The target is dephospho-CoA kinase from Pseudomonadota: MAVTVVGLTGGLASGKSTVERMLAEAGWVVCDADRAARAVVAPGSAGLAALVAAFGADILHPDGGLDRAKLREMLIQSPQVQAQVEAILHPLIFAFEEALIAAAAKANPDTLVVRSAPLMIEAGSHTRCHTLVVVDVDEERAVRRAVARGMDETQARGLLARQMGLAEKRLHADLVIDNRGGLEALRRQVEGLIARFAPD

The starting nanobody, numbered sequentially along its chain: QVQLVESGGGLVQPGGSLRLSCAASGSISNIARVGWYRQAPGEQRESVASMYLSGPSYYADSVKGRFTISRDNAKNTVALQMNSLKPEDTAVYYCHAQKYVFGFLLGYWGQGTQVTVSS

The two are predicted to dock like this:
């Protein structure tokens, strides 16, 4: 009856999006928090219109899209802005995700859902999932992968220092996917996760 | 406007104790994650201890059993009790608070307080 929701999180260059793709290929419904947040404030959306009504058009880039850097500055300086943004966006994100799940459940009543977010533990939303999965890679591999993608090493290490470390993330995890190996090692672990939630 | 102000640092002998305190300004109404970080000269800033409103508190392996993080929600303060101090604990200690708002992780840092454990 109730849809089982698995939480999926991971830090810089952990491979979370690769795990997402593998779960989607297995028929799981992916609720990607970054995608939902962008959709509800996309140009022409009710969410963006409501933000403009609340804060004025100065929160927009010239192309009409939301200037996220400007909004972040406003949020960091004002608890009142934080409350207004939460009141506007929370119901829209909830409705977006519910519609996605409902459509999938209509097509397949046994649907499993993965809710994926890079900051799930920091947001506290991990406590609302049936199971929290952390995709994990050690800091040195994370830096190497980020540098291989063109990031400066000092920048990569700075970003890692700002995020929750591996040991702290593991404290919250029900399951850990170890992405220190190659793609095939990752696939085997994802297959194990899928098997854990397979119907009897 | 969010300010975090640390106090309680100083010079202490090995084996001694200090209690750090961090007062948050009244402009933060909810702090989901609070913690202490430290940075020794030439090192990167590292997490020492953290806690959420609920769930387990985190401690770095190097301080586990010696340090205790706590918070007083009525006074909007965070404390770090540091016992059995070692020269390796010498660092600037920073109070840190985090709040998540729909895709934004808002972070606030104190100015730091020096802890020196002389050997």
């Amino acid at each position: 009856m109730a849809v089982t929701v698995v939480g999926l999180t991971g830090g810089l260059a952990s491979g979370k999006s690769t795990v997402e793709r593998m779960l989607a290929e297995a028929g799981w419904v992916v609720c990607d928090a970054d995608r939902a947040a962008r959709a509800v404030v996309a140009p022409g959306s009710a969410g963006l219109a409501a933000l403009v009504a609340a804060f004025g058009a100065d929160i927009l880039h010239p192309d009409g899209g939301l200037d996220r850097a400007k909004l972040r500055e406003m949020l960091i300086q004002s608890p009142q802005v934080q409350a207004q943004v939460e009141a506007i966006l929370h119901p829209l994100i909830f409705a977006f995700e519910e519609a996605l799940i409902a459509a999938a459940a209509k097509a397949n009543p046994d649907t499993l859902v993965v809710r994926s977010a890079p900051l799930m533990i920091e947001a506290g939303s991990h406590t609302r999932c049936h199971t929290l999965v952390v995709v994990d890679v050690d800091e040195e591999r994370a830096v190497r992968r980020a540098v291989a993608r063109g990031m400066d090493e000092t920048q990569a290490r700075g970003l890692l220092a700002r995020q929750m470390g591996l040991a702290e993330k593991r404290l919250h995890a029900d399951l850990v996917i170890d992405n220190r190996g190659g793609l095939e090692a990752l696939r085997r672990q994802v297959e194990g996760l899928i098997a854990r939630f397979a119907p009897d | 406007q969010v300010q975090l102000v640390e106090s309680g640092g100083g010079l202490v002998q090995p084996g001694g104790s200090l209690r750090l305190s961090c007062a948050a300004s009244g402009s933060i109404s909810n702090i989901a994650r609070v913690g202490w970080y430290r940075q020794a000269p030439g090192e990167q800033r590292e997490s020492v201890a953290s806690m959420y409103l609920s769930g387990p508190s985190y401690y770095a392996d190097s301080v586990k059993g010696r340090f205790t993080i706590s918070r007083d929600n009525a006074k909007n303060t965070v404390a770090l009790q540091m016992n059995s101090l070692k020269p390796e604990d010498t660092a600037v200690y920073y109070c840190h608070a985090q709040k998540y708002v729909f895709g934004f992780l808002l972070g606030y840092w104190g100015q730091g307080t020096q802890v020196t454990v002389s050997s």

All structures and binding outcomes here are computed predictions, not measurements.

## Design 1

Q: The nanobody's Arg33, in CDR1, forms a salt bridge with target Glu168. In CDR3, Val101, Phe104 and Leu106 gather around target Leu75. Should I expect R33S/V101F/F104R/L106N to boost binding?

A: No, expect a decline. No reliable binding pose emerges, so the new contacts are unknown. Losing a salt bridge and making two hydrophobic positions polar could both hurt. The starting design stays.

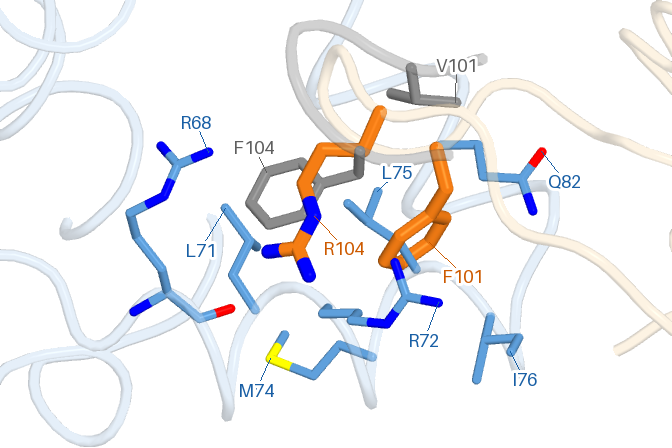
F104R and V101F, laid onto the earlier pose, near target Arg68, Leu75 and Gln82, with old side chains gray, new ones orange and target residues blue. Dashes in these pictures mark polar contacts in a single prediction; the text follows the consensus of the predictions, so the two can differ.

## Design 2

Q: In CDR2, Tyr58 lies against target Ala167, Glu168 and Leu171, while Leu106 touches target Leu75, Ile76 and Gln82. Is Y58H/L106R a downgrade from the starting design?

A: Yes, a predicted downgrade, and it is dropped. The pose is again uncertain, though a charged arginine plausibly suits that greasy patch poorly.

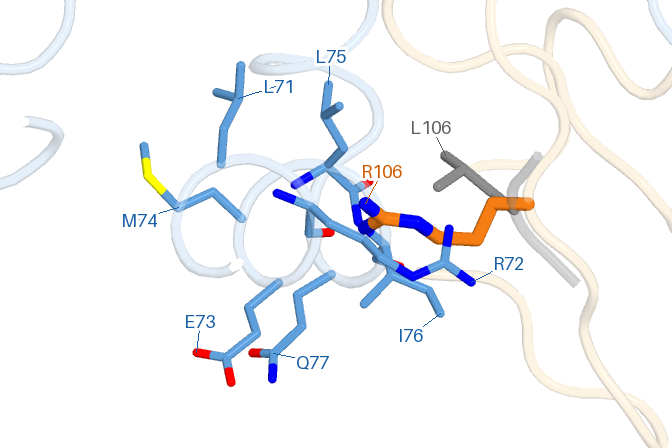
L106R, laid onto the earlier pose, near target Arg72, Leu75 and Ile76.

## Design 3

Q: Ala32 in CDR1 only grazes target Glu122, and Gly107 in CDR3 has no stable contact. Is A32N/G107E better, worse or a tie?

A: Far better, by prediction, and both changes carry forward. Asn32 brushes target Glu122, Ala123 and Gly124, and Glu107 brushes Arg162. Such light contacts hardly explain the gain. CDR3 may settle better, since Val101 now reaches target Val85 and Gly103's backbone hydrogen-bonds to target Arg68.

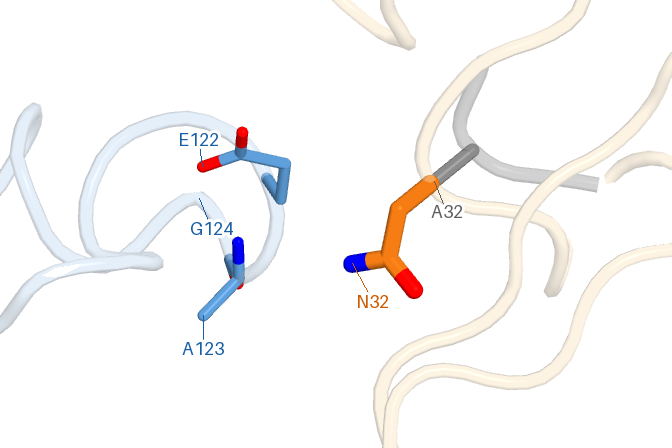
A32N beside target Glu122, Ala123 and Gly124.

## Design 4

Q: Tyr100 in CDR3 rests on target Leu119 and Ala123. What does Y100V do to binding?

A: It greatly strengthens predicted binding and is kept. Val100 retains both contacts and adds target Glu122. Asn32 gains a hydrogen bond to the target's Ile121 backbone, and Tyr52 shifts to bond with target Glu168. The compact valine probably lets neighboring loops fit more comfortably.

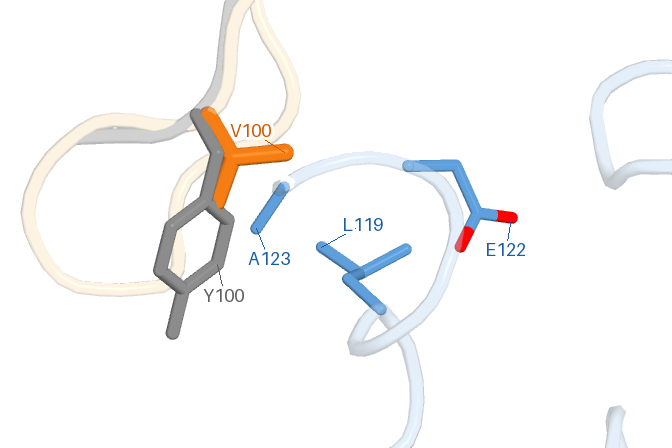
Y100V against target Leu119, Glu122 and Ala123.

## Design 5

Q: Tyr58 touches target Ala167 and Glu168, and Phe104 lies across target Arg68, Leu71, Arg72 and Leu75. Leu105 contacts target Leu119 and Glu122, with a backbone hydrogen bond to Arg72. Does Y58R/F104W/L105H damage the interface?

A: Yes, binding likely suffers badly, so the changes are discarded. Arg58 pairs with target Glu168, but Arg33 loses that salt bridge, suggesting competition. Trp104 reaches further, to target Leu66 and Leu89, while His105 loses target Glu122. Extra contact does not guarantee a better fit.

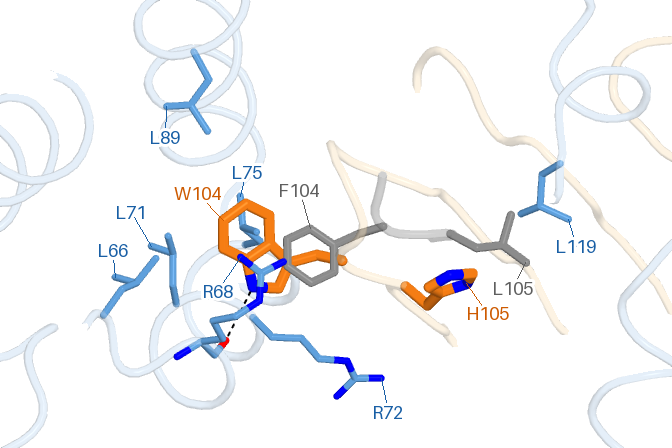
F104W and L105H among target Arg68, Arg72, Leu89 and Leu119.

## Design 6

Q: Phe102 in CDR3 fills a target pocket lined by Ala37, Val41, Val85, Leu89 and Ile93. Tyr58 and Phe104 sit as before, and Glu107 skims target Arg162. Should Y58M/F102Y/F104E/E107Y leave binding intact, or change it?

A: Change it for the worse, the prediction says, and none is kept. Tyr102 hydrogen-bonds to target Arg68 and the Ala37 backbone but loses Val41. Glu104 trades hydrophobic packing for a salt bridge with target Arg72. Met58 moves to target His172, Tyr107 leans on target Arg162, and Ser50 and Tyr52 lose their bonds to target Glu168. The new polar contacts apparently do not repay these losses.

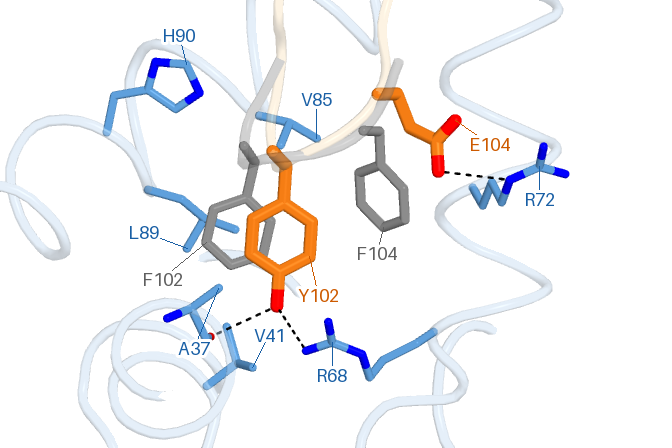
F102Y and F104E near target Ala37, Arg68, Arg72 and Leu89.

## Design 7

Q: Gly103 in CDR3 makes only faint contact with target Leu119. Should I expect G103E to boost binding?

A: No, expect essentially no change, and the best design so far stands. Glu103 forms a salt bridge with target Arg68, and Lys99 gains one with target Glu86. Leu105 loses its backbone bond to target Arg72, so gains and losses may cancel.

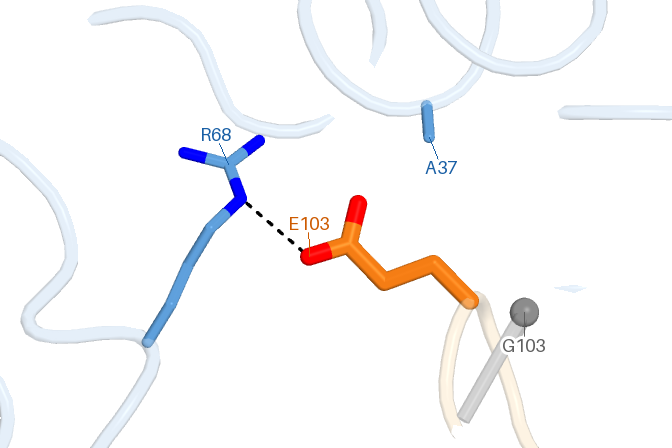
G103E near target Ala37 and Arg68.

## Design 8

Q: Val101 touches target Leu75, Gln82 and Glu86, Phe102 occupies its pocket, and Leu105 lies by target Leu119. Is V101K/F102I/L105V a downgrade from the best design so far?

A: Yes, a large predicted downgrade, and it is set aside. Lys101 pairs with target Glu86, but Ile102 loses target Ala37, Val41 and Ile93, and Val105 loses the backbone bond to target Arg72. An underfilled pocket is a plausible cause, though no change is isolated.

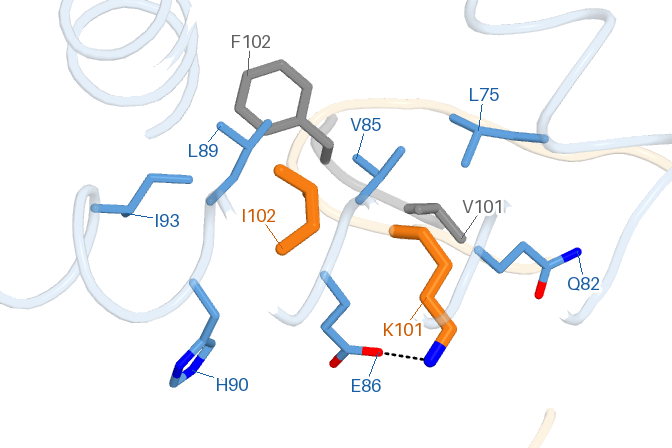
F102I and V101K near target Glu86, Leu89 and Ile93.

## Design 9

Q: Arg33 and Tyr58 both engage target Glu168, Leu106 meets target Leu75 and Gln82, and Glu107 grazes target Arg162. Is R33Y/Y58L/L106I/E107G better, worse or a tie?

A: Far worse, by prediction, so nothing carries forward. Tyr33 and Leu58 scarcely reach the target, and Ser50 and Tyr52 also release target Glu168. Ile106 swaps target Gln82 for Ile76, and Gly107 has no lasting partner. Dismantling the network around Glu168 probably costs most.

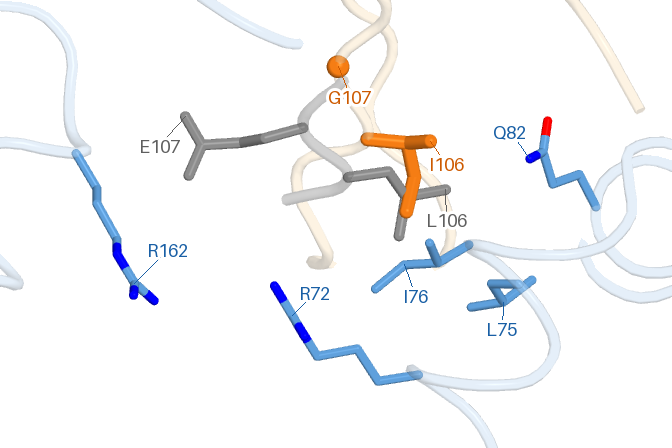
L106I and E107G near target Leu75, Ile76, Gln82 and Arg162.

## Design 10

Q: In CDR3, Gln98 brushes target Glu122 and Arg162, Gly103 brushes target Leu119, and Phe104 spans target Arg68, Leu71, Arg72 and Leu75. What does Q98S/G103E/F104I do to binding?

A: It strengthens predicted binding, and all three changes stay. Ser98 makes no steady contact, and Ile104 touches just target Arg72 and Leu75. Glu103 now pairs with target Arg115, despite the like charge of nearby target Asp34. Since G103E alone is a tie, the smaller neighbor may help the glutamate find a better position.

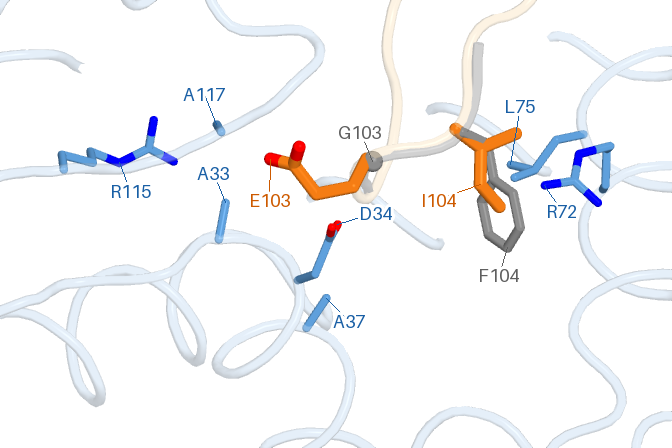
F104I and G103E near target Asp34, Arg72, Leu75 and Arg115.

## Design 11

Q: In CDR2, Ser54 grazes target Thr127 and Pro56 rests on target Leu171. Phe102 fills its pocket, and Leu105 touches target Leu119 and Glu122. Does S54T/P56Q/F102L/L105P damage the interface?

A: Yes, binding likely suffers, and the changes are dropped. Thr54 stays peripheral and Gln56 adds a hydrogen bond to target His172. However, Leu102 keeps only target Ala37 and Leu89, and Pro105 only Leu119. Thinner CDR3 packing is the likely cost.

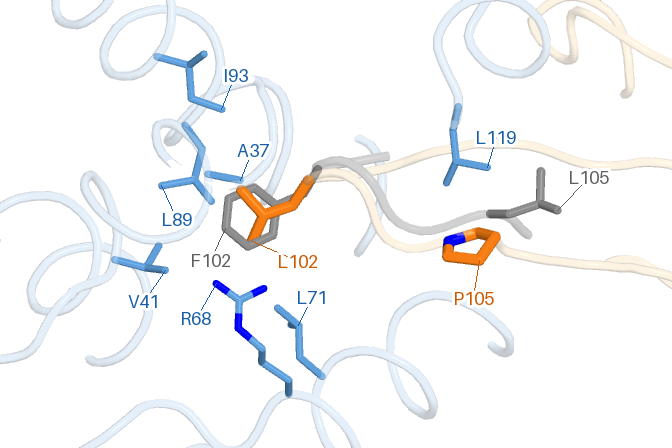
F102L and L105P near target Ala37, Leu89, Ile93 and Leu119.

## Design 12

Q: In CDR2, Tyr52 hydrogen-bonds to target Glu168 and His172, Pro56 and Ser57 sit by target Leu171, and Ser54 skims target Thr127. Should Y52H/S54T/P56V/S57I leave binding intact, or change it?

A: Change it for the better, as predicted, and all four carry forward. His52 sits against target Ile121 and His172, bonding to the Ile121 backbone as Asn32 lets go. Val56 covers target Leu171 and His172, while Thr54 and Ile57 touch only lightly. A snugger CDR2 may explain the gain, but the credit cannot be divided.

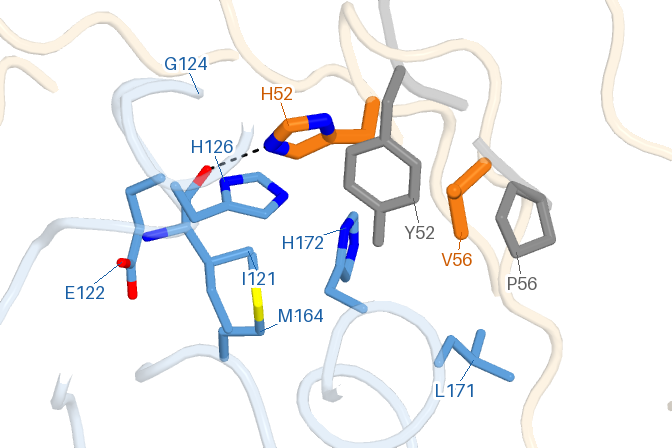
Y52H and P56V near target Ile121, Leu171 and His172.

## Design 13

Q: Tyr58 covers target Ala167, Glu168 and Leu171, and Phe102 sits deep in its pocket. Leu105 touches target Leu119, and Glu107 now grazes target Ile76. Should I expect Y58W/F102L/L105V/E107I to boost binding?

A: No, expect a decline, which leaves the best design so far in place. Val105 preserves its contacts and Ile107 meets target Arg162, but Trp58 loses target Ala167. Leu102 gives up target Val40, Val41, Leu71 and Ile93, again suggesting that leucine is too small there.

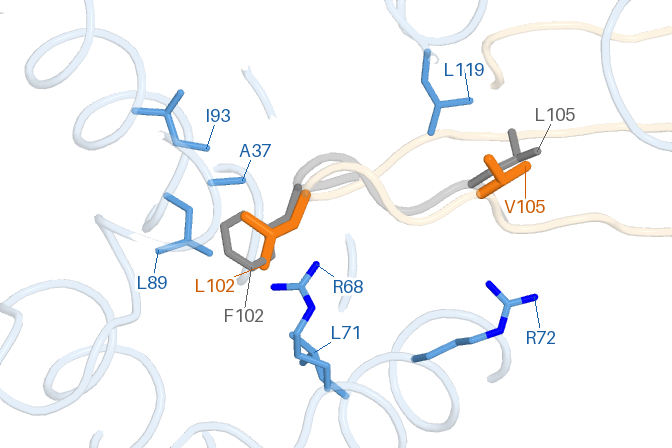
F102L and L105V near target Ala37, Arg72, Leu89 and Leu119.

## Design 14

Q: Leu53 in CDR2 lies against target Gly124. Is L53I a downgrade?

A: No, the prediction is essentially a lateral move, and Leu53 remains. Ile53 has no stable contact, while Asn32 picks up target Ala123. The Gly124 contact seems to contribute little.

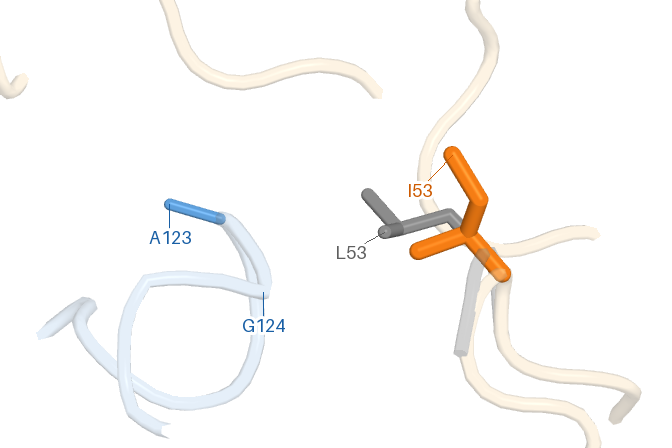
L53I beside target Ala123 and Gly124.

## Design 15

Q: Val101 nestles among target Leu75, Gln82, Val85 and Glu86. Is V101S better, worse or a tie?

A: A predicted tie, so Val101 stays. Ser101 hydrogen-bonds to target Glu86, perhaps offsetting the lost packing. Backbone bonds from Phe102 to target His90 and from Leu105 to target Arg72 also vanish without evident cost.

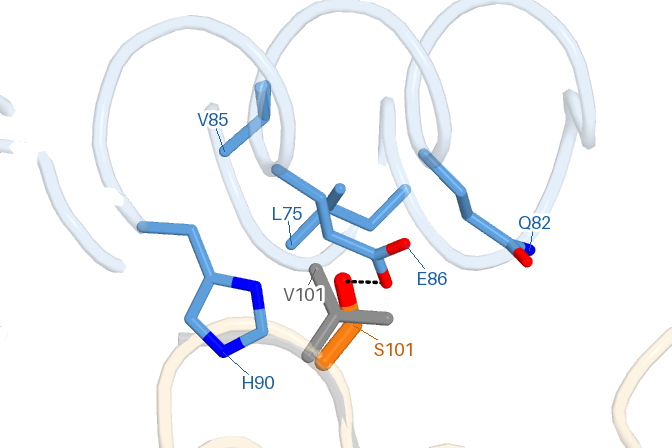
V101S near target Leu75, Gln82, Val85 and Glu86.

## Design 16

Q: Leu53 touches target Gly124. Lys99 in CDR3 hydrogen-bonds to target Gln82 and forms a salt bridge with Glu86. What does L53S/K99R do to binding?

A: Nothing notable; predicted binding holds steady, and neither change is adopted. Ser53 loses its contact, as isoleucine does. Arg99 reproduces both of lysine's interactions, so either positive side chain appears to serve.

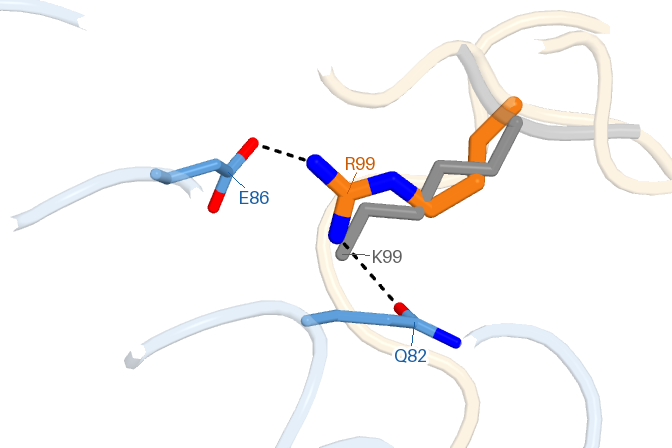
K99R with target Gln82 and Glu86.

## Design 17

Q: Arg33 pairs with target Glu168 and touches Met164, and Lys99 holds target Gln82 and Glu86. Tyr108 in CDR3 hydrogen-bonds to target Gln82 and the Ile76 backbone. Does R33H/K99V/Y108M damage the interface?

A: Yes, binding likely suffers, and the set is discarded. His33 manages only a hydrogen bond to target Glu168, Val99 hardly reaches target Gln82, and Met108 loses steady contact. Removing these charged and polar anchors together probably explains the decline.

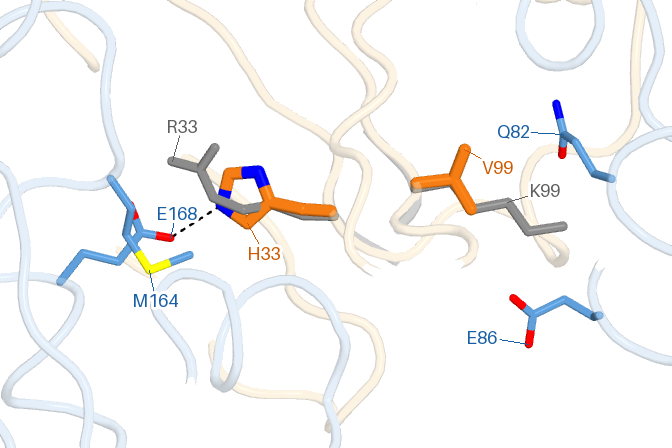
R33H and K99V near target Gln82, Glu86, Met164 and Glu168.

## Design 18

Q: Val56 rests on target Leu171 and His172, and Lys99 engages target Gln82 and Glu86. Should V56I/K99R leave binding intact, or change it?

A: Leave it intact, by prediction, so the best design so far stands. Ile56 and Arg99 keep the same partners, as might be expected of such conservative changes.

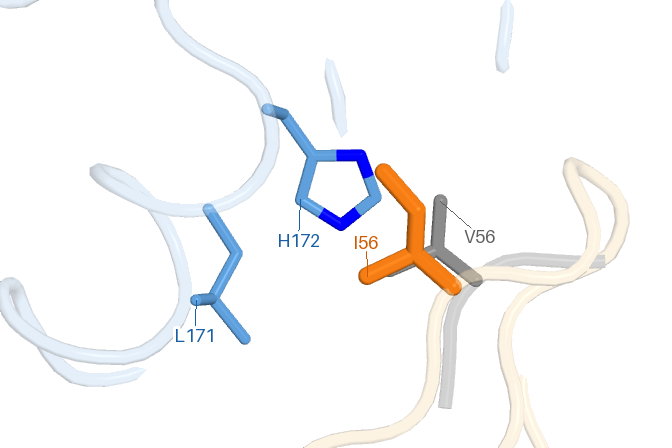
V56I against target Leu171 and His172.

## What the target wants

Design 12 is the overall best, predicted to bind far better than the start, with a confidently modelled interface. It carries A32N/Y52H/S54T/P56V/S57I/Q98S/Y100V/G103E/F104I/G107E.

Its sequence is: QVQLVESGGGLVQPGGSLRLSCAASGSISNINRVGWYRQAPGEQRESVASMHLTGVIYYADSVKGRFTISRDNAKNTVALQMNSLKPEDTAVYYCHASKVVFEILLEYWGQGTQVTVSS

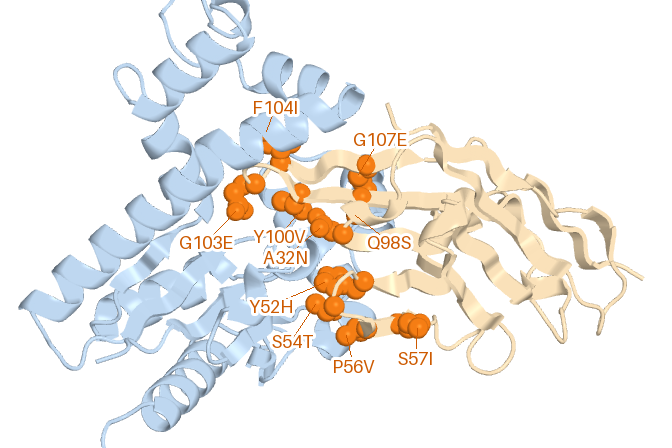
The final complex, with the target pale blue, the nanobody pale orange and side chains that differ from the start as orange spheres.

In CDR3, the predictions favor Phe102 in the target's hydrophobic pocket around Ala37, Leu89 and Ile93, with compact Val100 against target Leu119 and Ala123. Leu105 and Leu106 extend the hydrophobic contact, and Glu103 reaches target Arg115 when accompanied by Ser98 and Ile104. Position 99 suits lysine or arginine facing target Glu86, with Tyr108 bonding to target Gln82.

At target Glu168, the predictions favor Arg33, Ser50 and Tyr58, with His52 and a branched hydrophobic residue at 56 covering nearby target His172. Position 53 is tolerant, and 101 accepts valine or serine.

The predictions argue against shrinking Phe102, crowding Glu168 with a second arginine, or giving up hydrophobic packing for charge at 104 and 106. Every design that replaces Arg33, Tyr58, Phe102, Leu105 or Leu106 fares worse, although each also carries other changes, so the individual costs remain inferences.